# Nanobody design against a polymerase beta nucleotidyltransferase domain

The target is a polymerase beta nucleotidyltransferase domain-containing protein from the PVC group of bacteria, possibly just one domain of it.

Target sequence: MKDIIEKIKTAICDLEKTNGNILVFALFLREGLFDKWDIIVAASWLDSKKMDDYKIISSEIQKVLNDSEFLQFSRIVILDQDDPVVSFLQNLKTIKNGSYQEFSGEVLSNQFGFTIKRAYLLRSQKIDKTSSN

Starting binder, a nanobody numbered sequentially along its chain: QVQLQESGGGLVQAGGSLRLSCTASGRTSILREAGWFRQAPGKEREFVATVRLSGGSTDYADSVKGRFTISRDNAKNTVYLQMNSLKPEDTAVYYCAAKTWINSQDPDWWEYWGQGTQVTVSS

Predicted complex (target, then binder):
Amino acid sequence: MKDIIEKIKTAICDLEKTNGNILVFALFLREGLFDKWDIIVAASWLDSKKMDDYKIISSEIQKVLNDSEFLQFSRIVILDQDDPVVSFLQNLKTIKNGSYQEFSGEVLSNQFGFTIKRAYLLRSQKIDKTSSN
Amino acid sequence: QVQLQESGGGLVQAGGSLRLSCTASGRTSILREAGWFRQAPGKEREFVATVRLSGGSTDYADSVKGRFTISRDNAKNTVYLQMNSLKPEDTAVYYCAAKTWINSQDPDWWEYWGQGTQVTVSS
């Protein structure tokens, strides 16, 4: 998983260079039959109802992962900026650079009402006028 | 980067059969689902059939159940639509589609599309 995270950090950087800042980027491992990772992403330039926006994320992930790595992921979840999950993750930990934070499923499962086994938070930031300074 | 190419369309009399093929090229090993859609003149594109490329699970529109069969040959990166007992209302441009992600809440999201092949069923 550590190697996959480093590759996804490259995709995050490329997305931000092309499109603008990402507010939240996370990987959730849901409990299920073959335990697959979900990509959780929010940005001002993403719309959860716009299918082309899923293609933007999909294309960048496909560029950085080999086939066996890619097949560990099941879906892309775009959250709109006003989704309560976005503010929850932003308040949990701020991550603006190439770092990341692992969280146990207990922290997130209690918040979301479904079982998450593990999570990685790779981007978590609020965009305001003073952050550019 | 995946490209899809349909073939096998044509003119057929009602009651006849056609077999459509869709061949994928590029990074085909990460594809998880393929399907067929169709669009008749003046109508919206509609779902026809899908197959999961792992496990072979299939689904069909009610209007084609029992007449159409979707199948796959993963070694050839090809998906087939066997169309039997064709009716004039099956006349449409048939499109192949494929996707790399499973979004359980939006089955209409498809990443890759072919250019389409015309099927015309005369009475």

The site on the target includes helical residues from Met51 to Leu71, a loop carrying Phe73 and Ser74, and the strand from Arg75 to Val77. The binder meets it with its CDR1 and CDR3 loops.

All structures and effects here come from a prediction model, and real binding may differ. Each mutant is compared with the parent sequence, the best design up to that point.

## Asn103 to glutamate

The predicted effect of glutamate in place of Asn103, judged against the parent sequence, is about neutral. This CDR3 asparagine only grazes the target. Glutamate forms a salt bridge with target Arg30, packs against Arg75 and makes a backbone hydrogen bond with Ser74. However, it sits near the target's like-charged Asp38, and binder Trp101 loses contact with Ile61. Gains and costs may cancel, and the substitution is not kept.

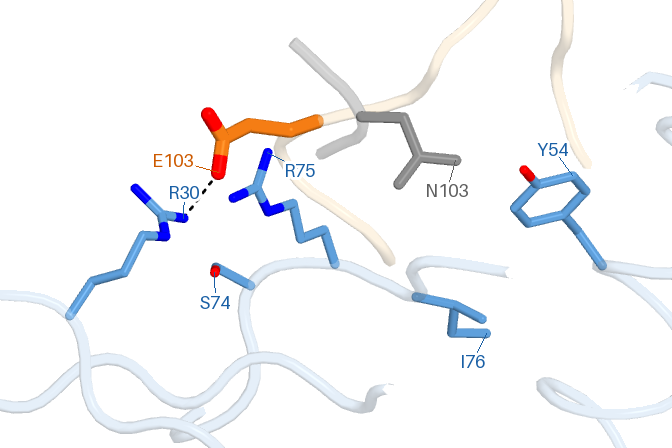
Glutamate in place of Asn103 near Arg30, Ser74 and Arg75, with the old side chain gray, the new one orange and target residues blue. Dashes in these pictures mark polar contacts in a single prediction; the text follows the consensus of the predictions, so the two can differ.

## Trp101 to phenylalanine, Asn103 to arginine

With phenylalanine in place of Trp101 and arginine in place of Asn103, predicted binding worsens. The tryptophan nestles among target Ile39, Ile61, Phe70, Phe73 and Ile76, and hydrogen-bonds to Ser58. Phenylalanine, smaller and lacking a hydrogen-bond donor, touches only Leu71. Binder Arg103 makes backbone hydrogen bonds with target Ser74 and Ile76. The vacated pocket probably outweighs these, though neither substitution is tested alone.

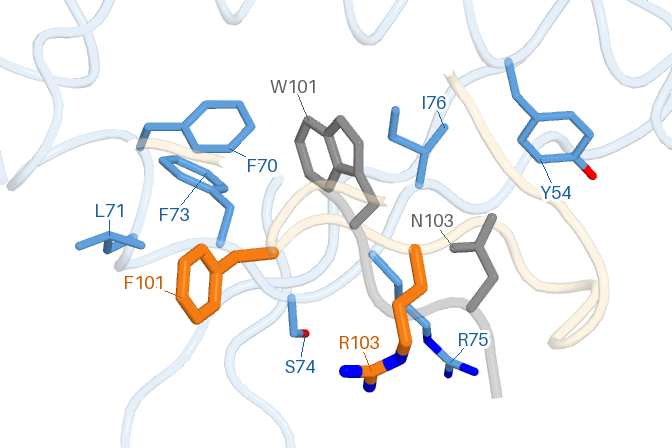
Phenylalanine in place of Trp101 and arginine in place of Asn103, with target Phe70, Leu71, Ser74 and Ile76.

## Arg32 to leucine

Relative to the parent sequence, leucine in place of Arg32 is expected to make a poorer binder. This CDR1 arginine hydrogen-bonds to the backbone of target Phe70 and Phe73 and lies against Leu71. Leucine has no side-chain donors and finds no lasting contact. Binder Trp101 also loses target Ile39 and Ser58, suggesting that the arginine helps seat CDR3.

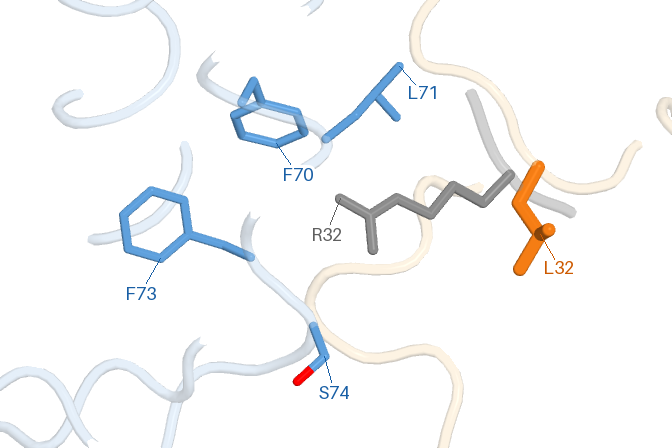
Leucine in place of Arg32, with target Phe70, Leu71 and Phe73.

## Ile102 and Asn103 to glycine

Glycine in place of both Ile102 and Asn103 is likely a large setback. In the parent, Ile102 pairs backbone to backbone with target Ser74, but the mutant cannot be placed reliably on the target. Glycine can make the same bond, so the trouble may be a CDR3 too flexible to hold its shape.

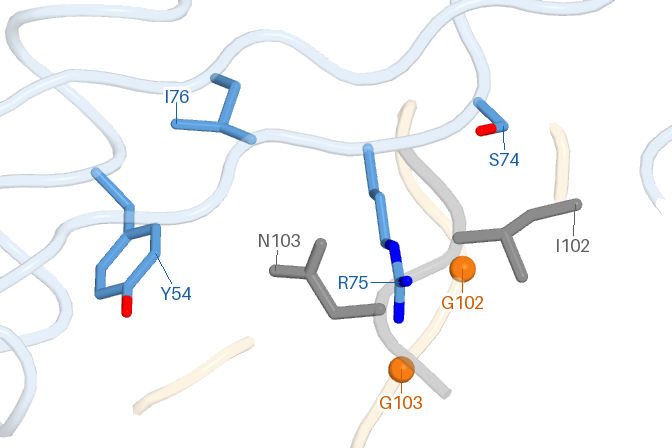
Glycine in place of Ile102 and Asn103, with target Ser74, Arg75 and Ile76.

## Glu111 to arginine, Tyr112 to serine

Arginine in place of Glu111, with serine in place of Tyr112, gives a far looser predicted hold. Both original CDR3 residues hydrogen-bond to target Gln62, and the glutamate also to Ser58. The mutant has no dependable docked structure. Reversing a charge near target Lys55 is a plausible cause, but the two substitutions are not separated here.

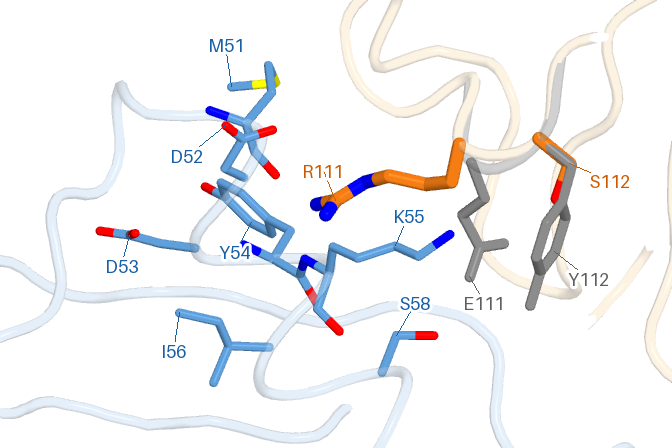
Arginine in place of Glu111 and serine in place of Tyr112, laid onto the parent's pose near target Lys55 and Ser58.

## Ser29 to isoleucine, Asp106 to alanine

The computed effect of isoleucine in place of Ser29 and alanine in place of Asp106 is a large reduction in binding. The CDR1 serine hydrogen-bonds to target Asp67, while the CDR3 aspartate only brushes Met51. No convincing complex emerges. A greasy side chain facing a carboxylate may be the problem.

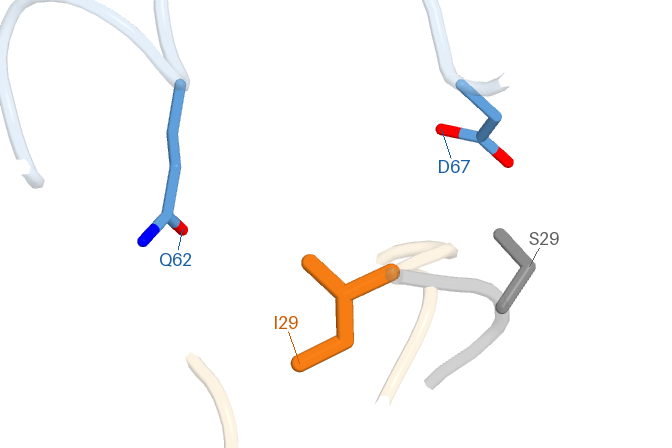
Isoleucine in place of Ser29, laid onto the parent's pose beside target Gln62 and Asp67.

## Arg27 to tyrosine, Tyr112 to threonine

With tyrosine in place of Arg27 and threonine in place of Tyr112, predicted binding worsens sharply. The CDR1 arginine forms a salt bridge with target Asp67 and hydrogen-bonds to the backbone of Gln62 and Leu65. Uncharged tyrosine cannot reproduce that network, and threonine may be too short to reach Gln62. The mutant's placement is uncertain, so both explanations are tentative.

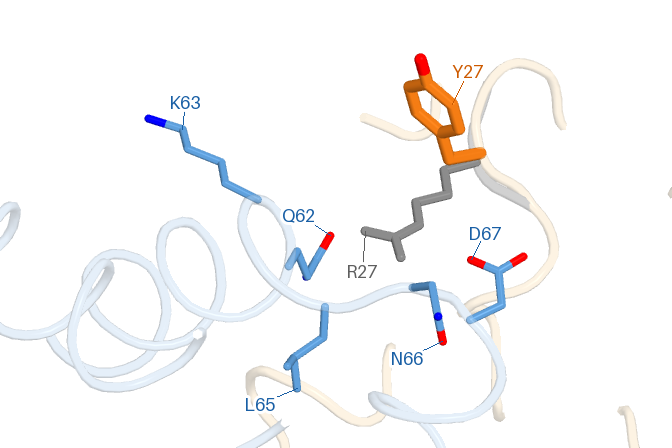
Tyrosine in place of Arg27, laid onto the parent's pose near target Gln62, Leu65 and Asp67.

## Asp106 to glycine

Glycine in place of Asp106 is expected to make a better binder than the parent. Neither residue has much contact with the target, and the gains appear elsewhere. Binder Pro107 now packs against target Tyr54, binder Trp109 meets Ser58, and binder Arg32 hydrogen-bonds to the backbone of Leu71. Glycine's backbone freedom may let CDR3 settle closer to the helix. This mutant becomes the parent sequence.

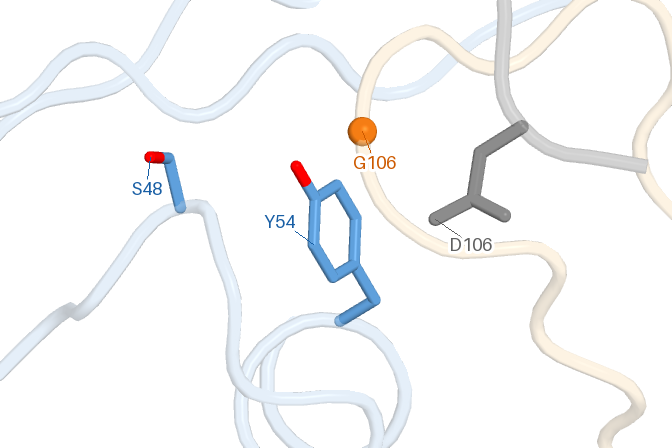
Glycine in place of Asp106 near target Ser48 and Tyr54, with the old binder laid onto the new pose.

## Arg27 to isoleucine, Ser104 to tyrosine

Isoleucine in place of Arg27, with tyrosine in place of Ser104, is likely a major setback. The arginine's partners, target Gln62, Leu65 and Asp67, are again denied a charged donor, and the model settles on no clear complex. The serine only skims target Arg75 and Ile76, but a bulky ring there could also crowd CDR3.

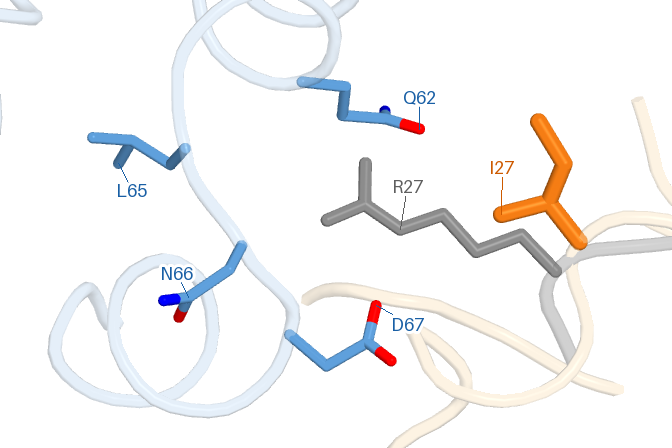
Isoleucine in place of Arg27, with target Gln62, Leu65 and Asp67.

## Asn103 to serine, Asp108 to glycine

Serine in place of Asn103 and glycine in place of Asp108 leave the predicted hold much looser. In this parent the asparagine rests on target Arg75, a contact the shorter serine drops. Position 108 stays marginal to target Met51, while binder Pro107 loses Lys49. These modest changes do not fully explain so large a decline.

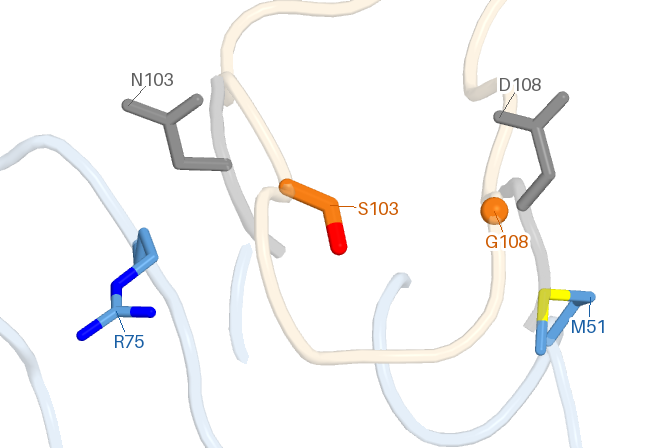
Serine in place of Asn103 and glycine in place of Asp108, with target Met51 and Arg75.

## Asp108 to lysine

The predicted effect of lysine in place of Asp108 is a reduction in binding. Both side chains hardly reach target Met51, so contacts offer no explanation. The negative charge may suit a surface bearing target Lys49 and Lys55, or aspartate may help shape the loop.

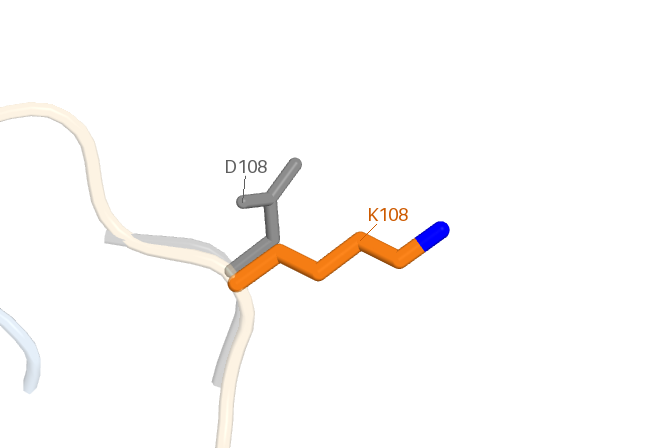
Lysine in place of Asp108, with no target residue close enough to be drawn.

## Ile102 to valine, Tyr112 to tryptophan

With valine in place of Ile102 and tryptophan in place of Tyr112, modelled binding worsens. Valine preserves the backbone bond with target Ser74. Tryptophan packs against target Gln62 where tyrosine made a hydrogen bond, and binder Thr100 also loses its bond to Gln62. The larger ring may disturb this corner, although valine could share the blame.

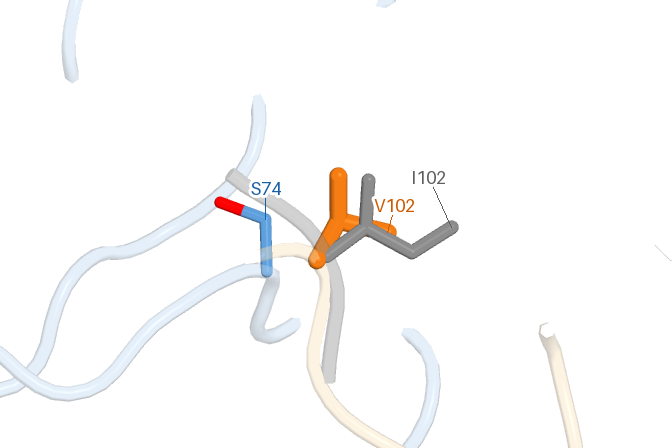
Valine in place of Ile102, beside target Ser74.

## Thr100 to leucine, Asn103 to glutamate

Leucine in place of Thr100 and glutamate in place of Asn103 are expected to make a better binder. Leucine trades threonine's hydrogen bond with target Gln62 for packing against it, and keeps contact with Phe70. Glutamate again pairs with target Arg30 and Ser74, despite nearby Asp38. Since glutamate alone was neutral in an earlier parent, leucine's nonpolar surface may supply the gain, or the two may cooperate. Both are carried forward.

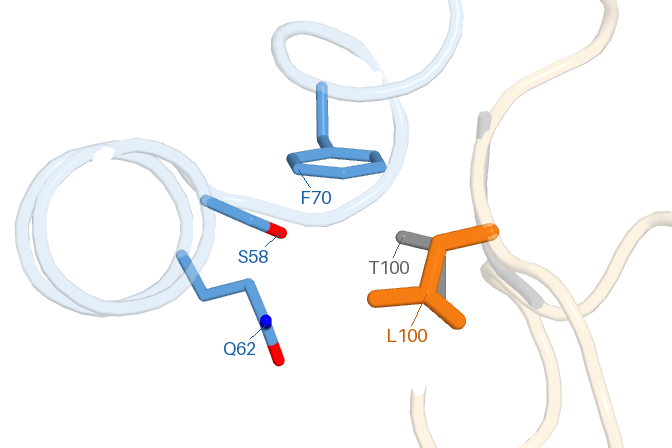
Leucine in place of Thr100, with target Ser58, Gln62 and Phe70.

## Gln105 to alanine, Tyr112 to serine

Alanine in place of Gln105, with serine in place of Tyr112, is likely an improvement. Alanine keeps the glutamine's contact with target Val77 but releases Arg75, which now forms a salt bridge with binder Glu103. Trimming the side chain may make room for that pairing. Serine gives up the hydrogen bond to target Gln62, while binder Ile30 gains Leu71 and Trp101 regains Ile61.

Both substitutions enter the parent sequence. That Ser112 is tolerated here suggests Arg111 was the main liability in their earlier pairing.

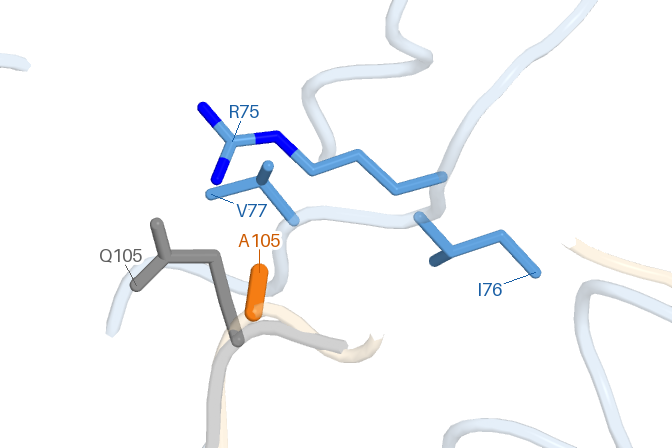
Alanine in place of Gln105, with target Arg75, Ile76 and Val77.

## Trp101 to valine, Asp108 to isoleucine

Valine in place of Trp101 and isoleucine in place of Asp108 give a far looser computed hold. Valine touches only target Phe70 and Leu71, and binder Arg32 loses its grip on Leu71. Binder Ile102 picks up target Phe70 and Phe73, apparently a poor replacement for the tryptophan. Isoleucine at 108 adds no real contact and removes a charge, which may also matter.

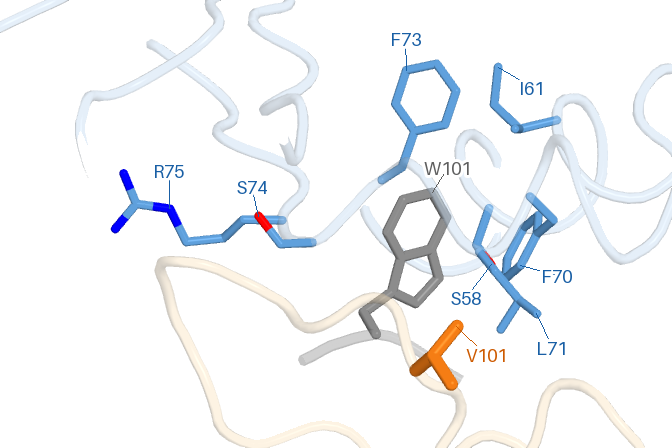
Valine in place of Trp101, with target Ser58, Ile61, Phe70, Leu71 and Phe73.

## Asp108 to glutamine, Glu111 to aspartate

The predicted effect of glutamine in place of Asp108 and aspartate in place of Glu111 is a steep reduction in binding. Aspartate, one carbon shorter than glutamate, keeps the hydrogen bond to target Ser58 but misses Gln62, so reach seems to matter as well as charge. Glutamine stays peripheral, though it may contribute, and binder Trp101 loses target Ser74.

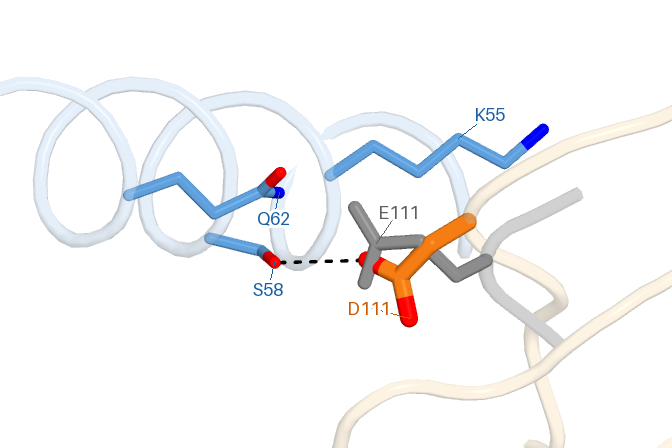
Aspartate in place of Glu111, with target Lys55, Ser58 and Gln62.

## Arg32 to lysine, Pro107 to glycine

With lysine in place of Arg32 and glycine in place of Pro107, predicted binding worsens greatly. Lysine keeps the charge but neither backbone hydrogen bond to target Leu71 and Phe73, suggesting that arginine's forked guanidinium group matters. Glycine gives up proline's rigidity and its packing against target Lys49, Met51 and Tyr54. Neighboring residues find Tyr54 instead, but binder Glu103 loses its salt bridge with target Arg30.

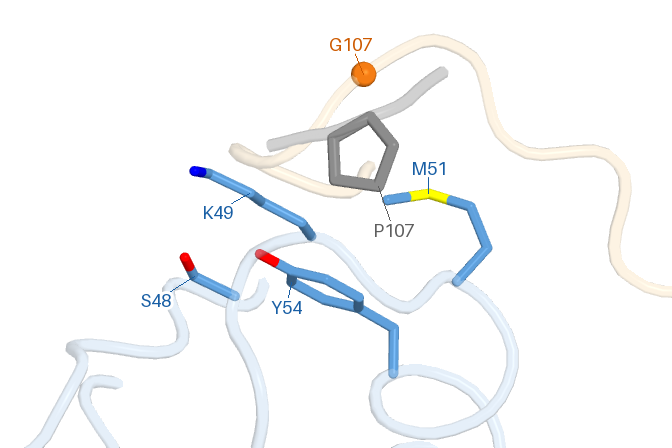
Glycine in place of Pro107, with target Lys49, Met51 and Tyr54.

## Pro107 to glutamate, Glu111 to leucine

Glutamate in place of Pro107 and leucine in place of Glu111 are expected to make a much poorer binder. The new glutamate keeps none of proline's contacts. Leucine lies against target Met51 and Lys55, abandoning the hydrogen bonds to Ser58 and Gln62. Nonpolar and polar groups appear to have traded places unfavorably, though their separate costs are unknown.

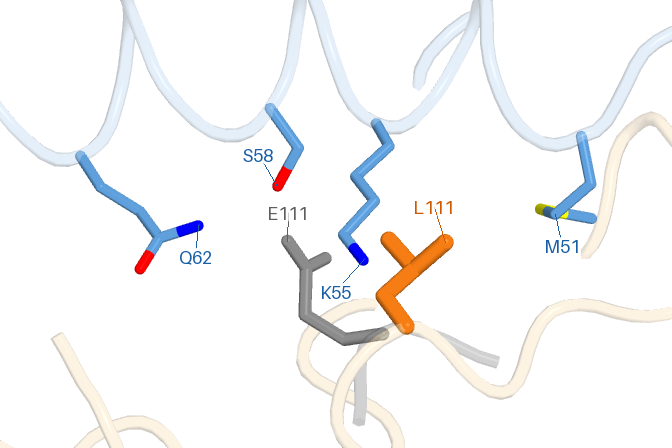
Leucine in place of Glu111, with target Met51, Lys55, Ser58 and Gln62.

## The resulting design

The best design carries Leu100, Glu103, Ala105, Gly106 and Ser112, all in CDR3. It is predicted to bind far better than the starting nanobody, with a confidently modelled interface.

Final sequence: QVQLQESGGGLVQAGGSLRLSCTASGRTSILREAGWFRQAPGKEREFVATVRLSGGSTDYADSVKGRFTISRDNAKNTVYLQMNSLKPEDTAVYYCAAKLWIESAGPDWWESWGQGTQVTVSS

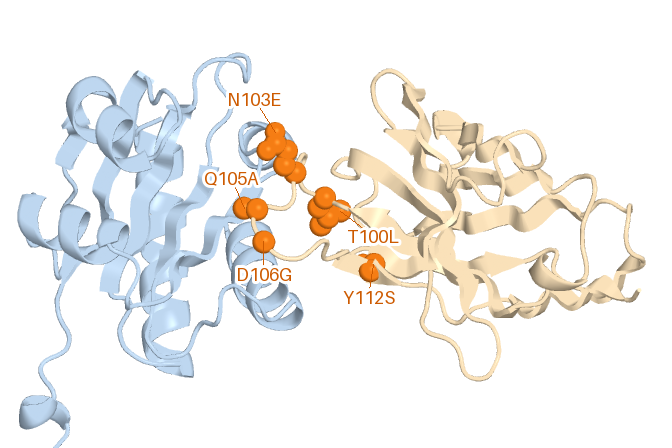
The whole final complex, with the target pale blue, the binder pale orange and side chains that differ from the start as orange spheres.

## What the target wants from a binder

The predictions favor tryptophan at binder position 101, filling the pocket around target Ile61, Phe70 and Phe73. Nonpolar packing flanks it, with binder Ile30 and Leu100 against target Phe70, and binder Pro107 and Trp109 against Met51 and Tyr54.

Polar contacts appear to need the right shape and reach. The favored binder residues are Arg27 and Ser29 facing target Asp67, Arg32 facing the backbone of Leu71 and Phe73, and Glu111 spanning Ser58 and Gln62. Binder positions 102 and 103 pair with the backbone of target Ser74, and Glu103 can engage target Arg30 and Arg75. Small residues are favored at binder positions 105, 106 and 112, though only Gly106 is tested alone.

The predictions argue against shrinking binder Trp101, replacing either CDR1 arginine, altering Pro107 or Glu111, or putting glycines at 102 and 103, with much of this evidence coming from paired substitutions. They also favor keeping binder Asp108: it scarcely meets the target, yet every mutant lacking it fares worse.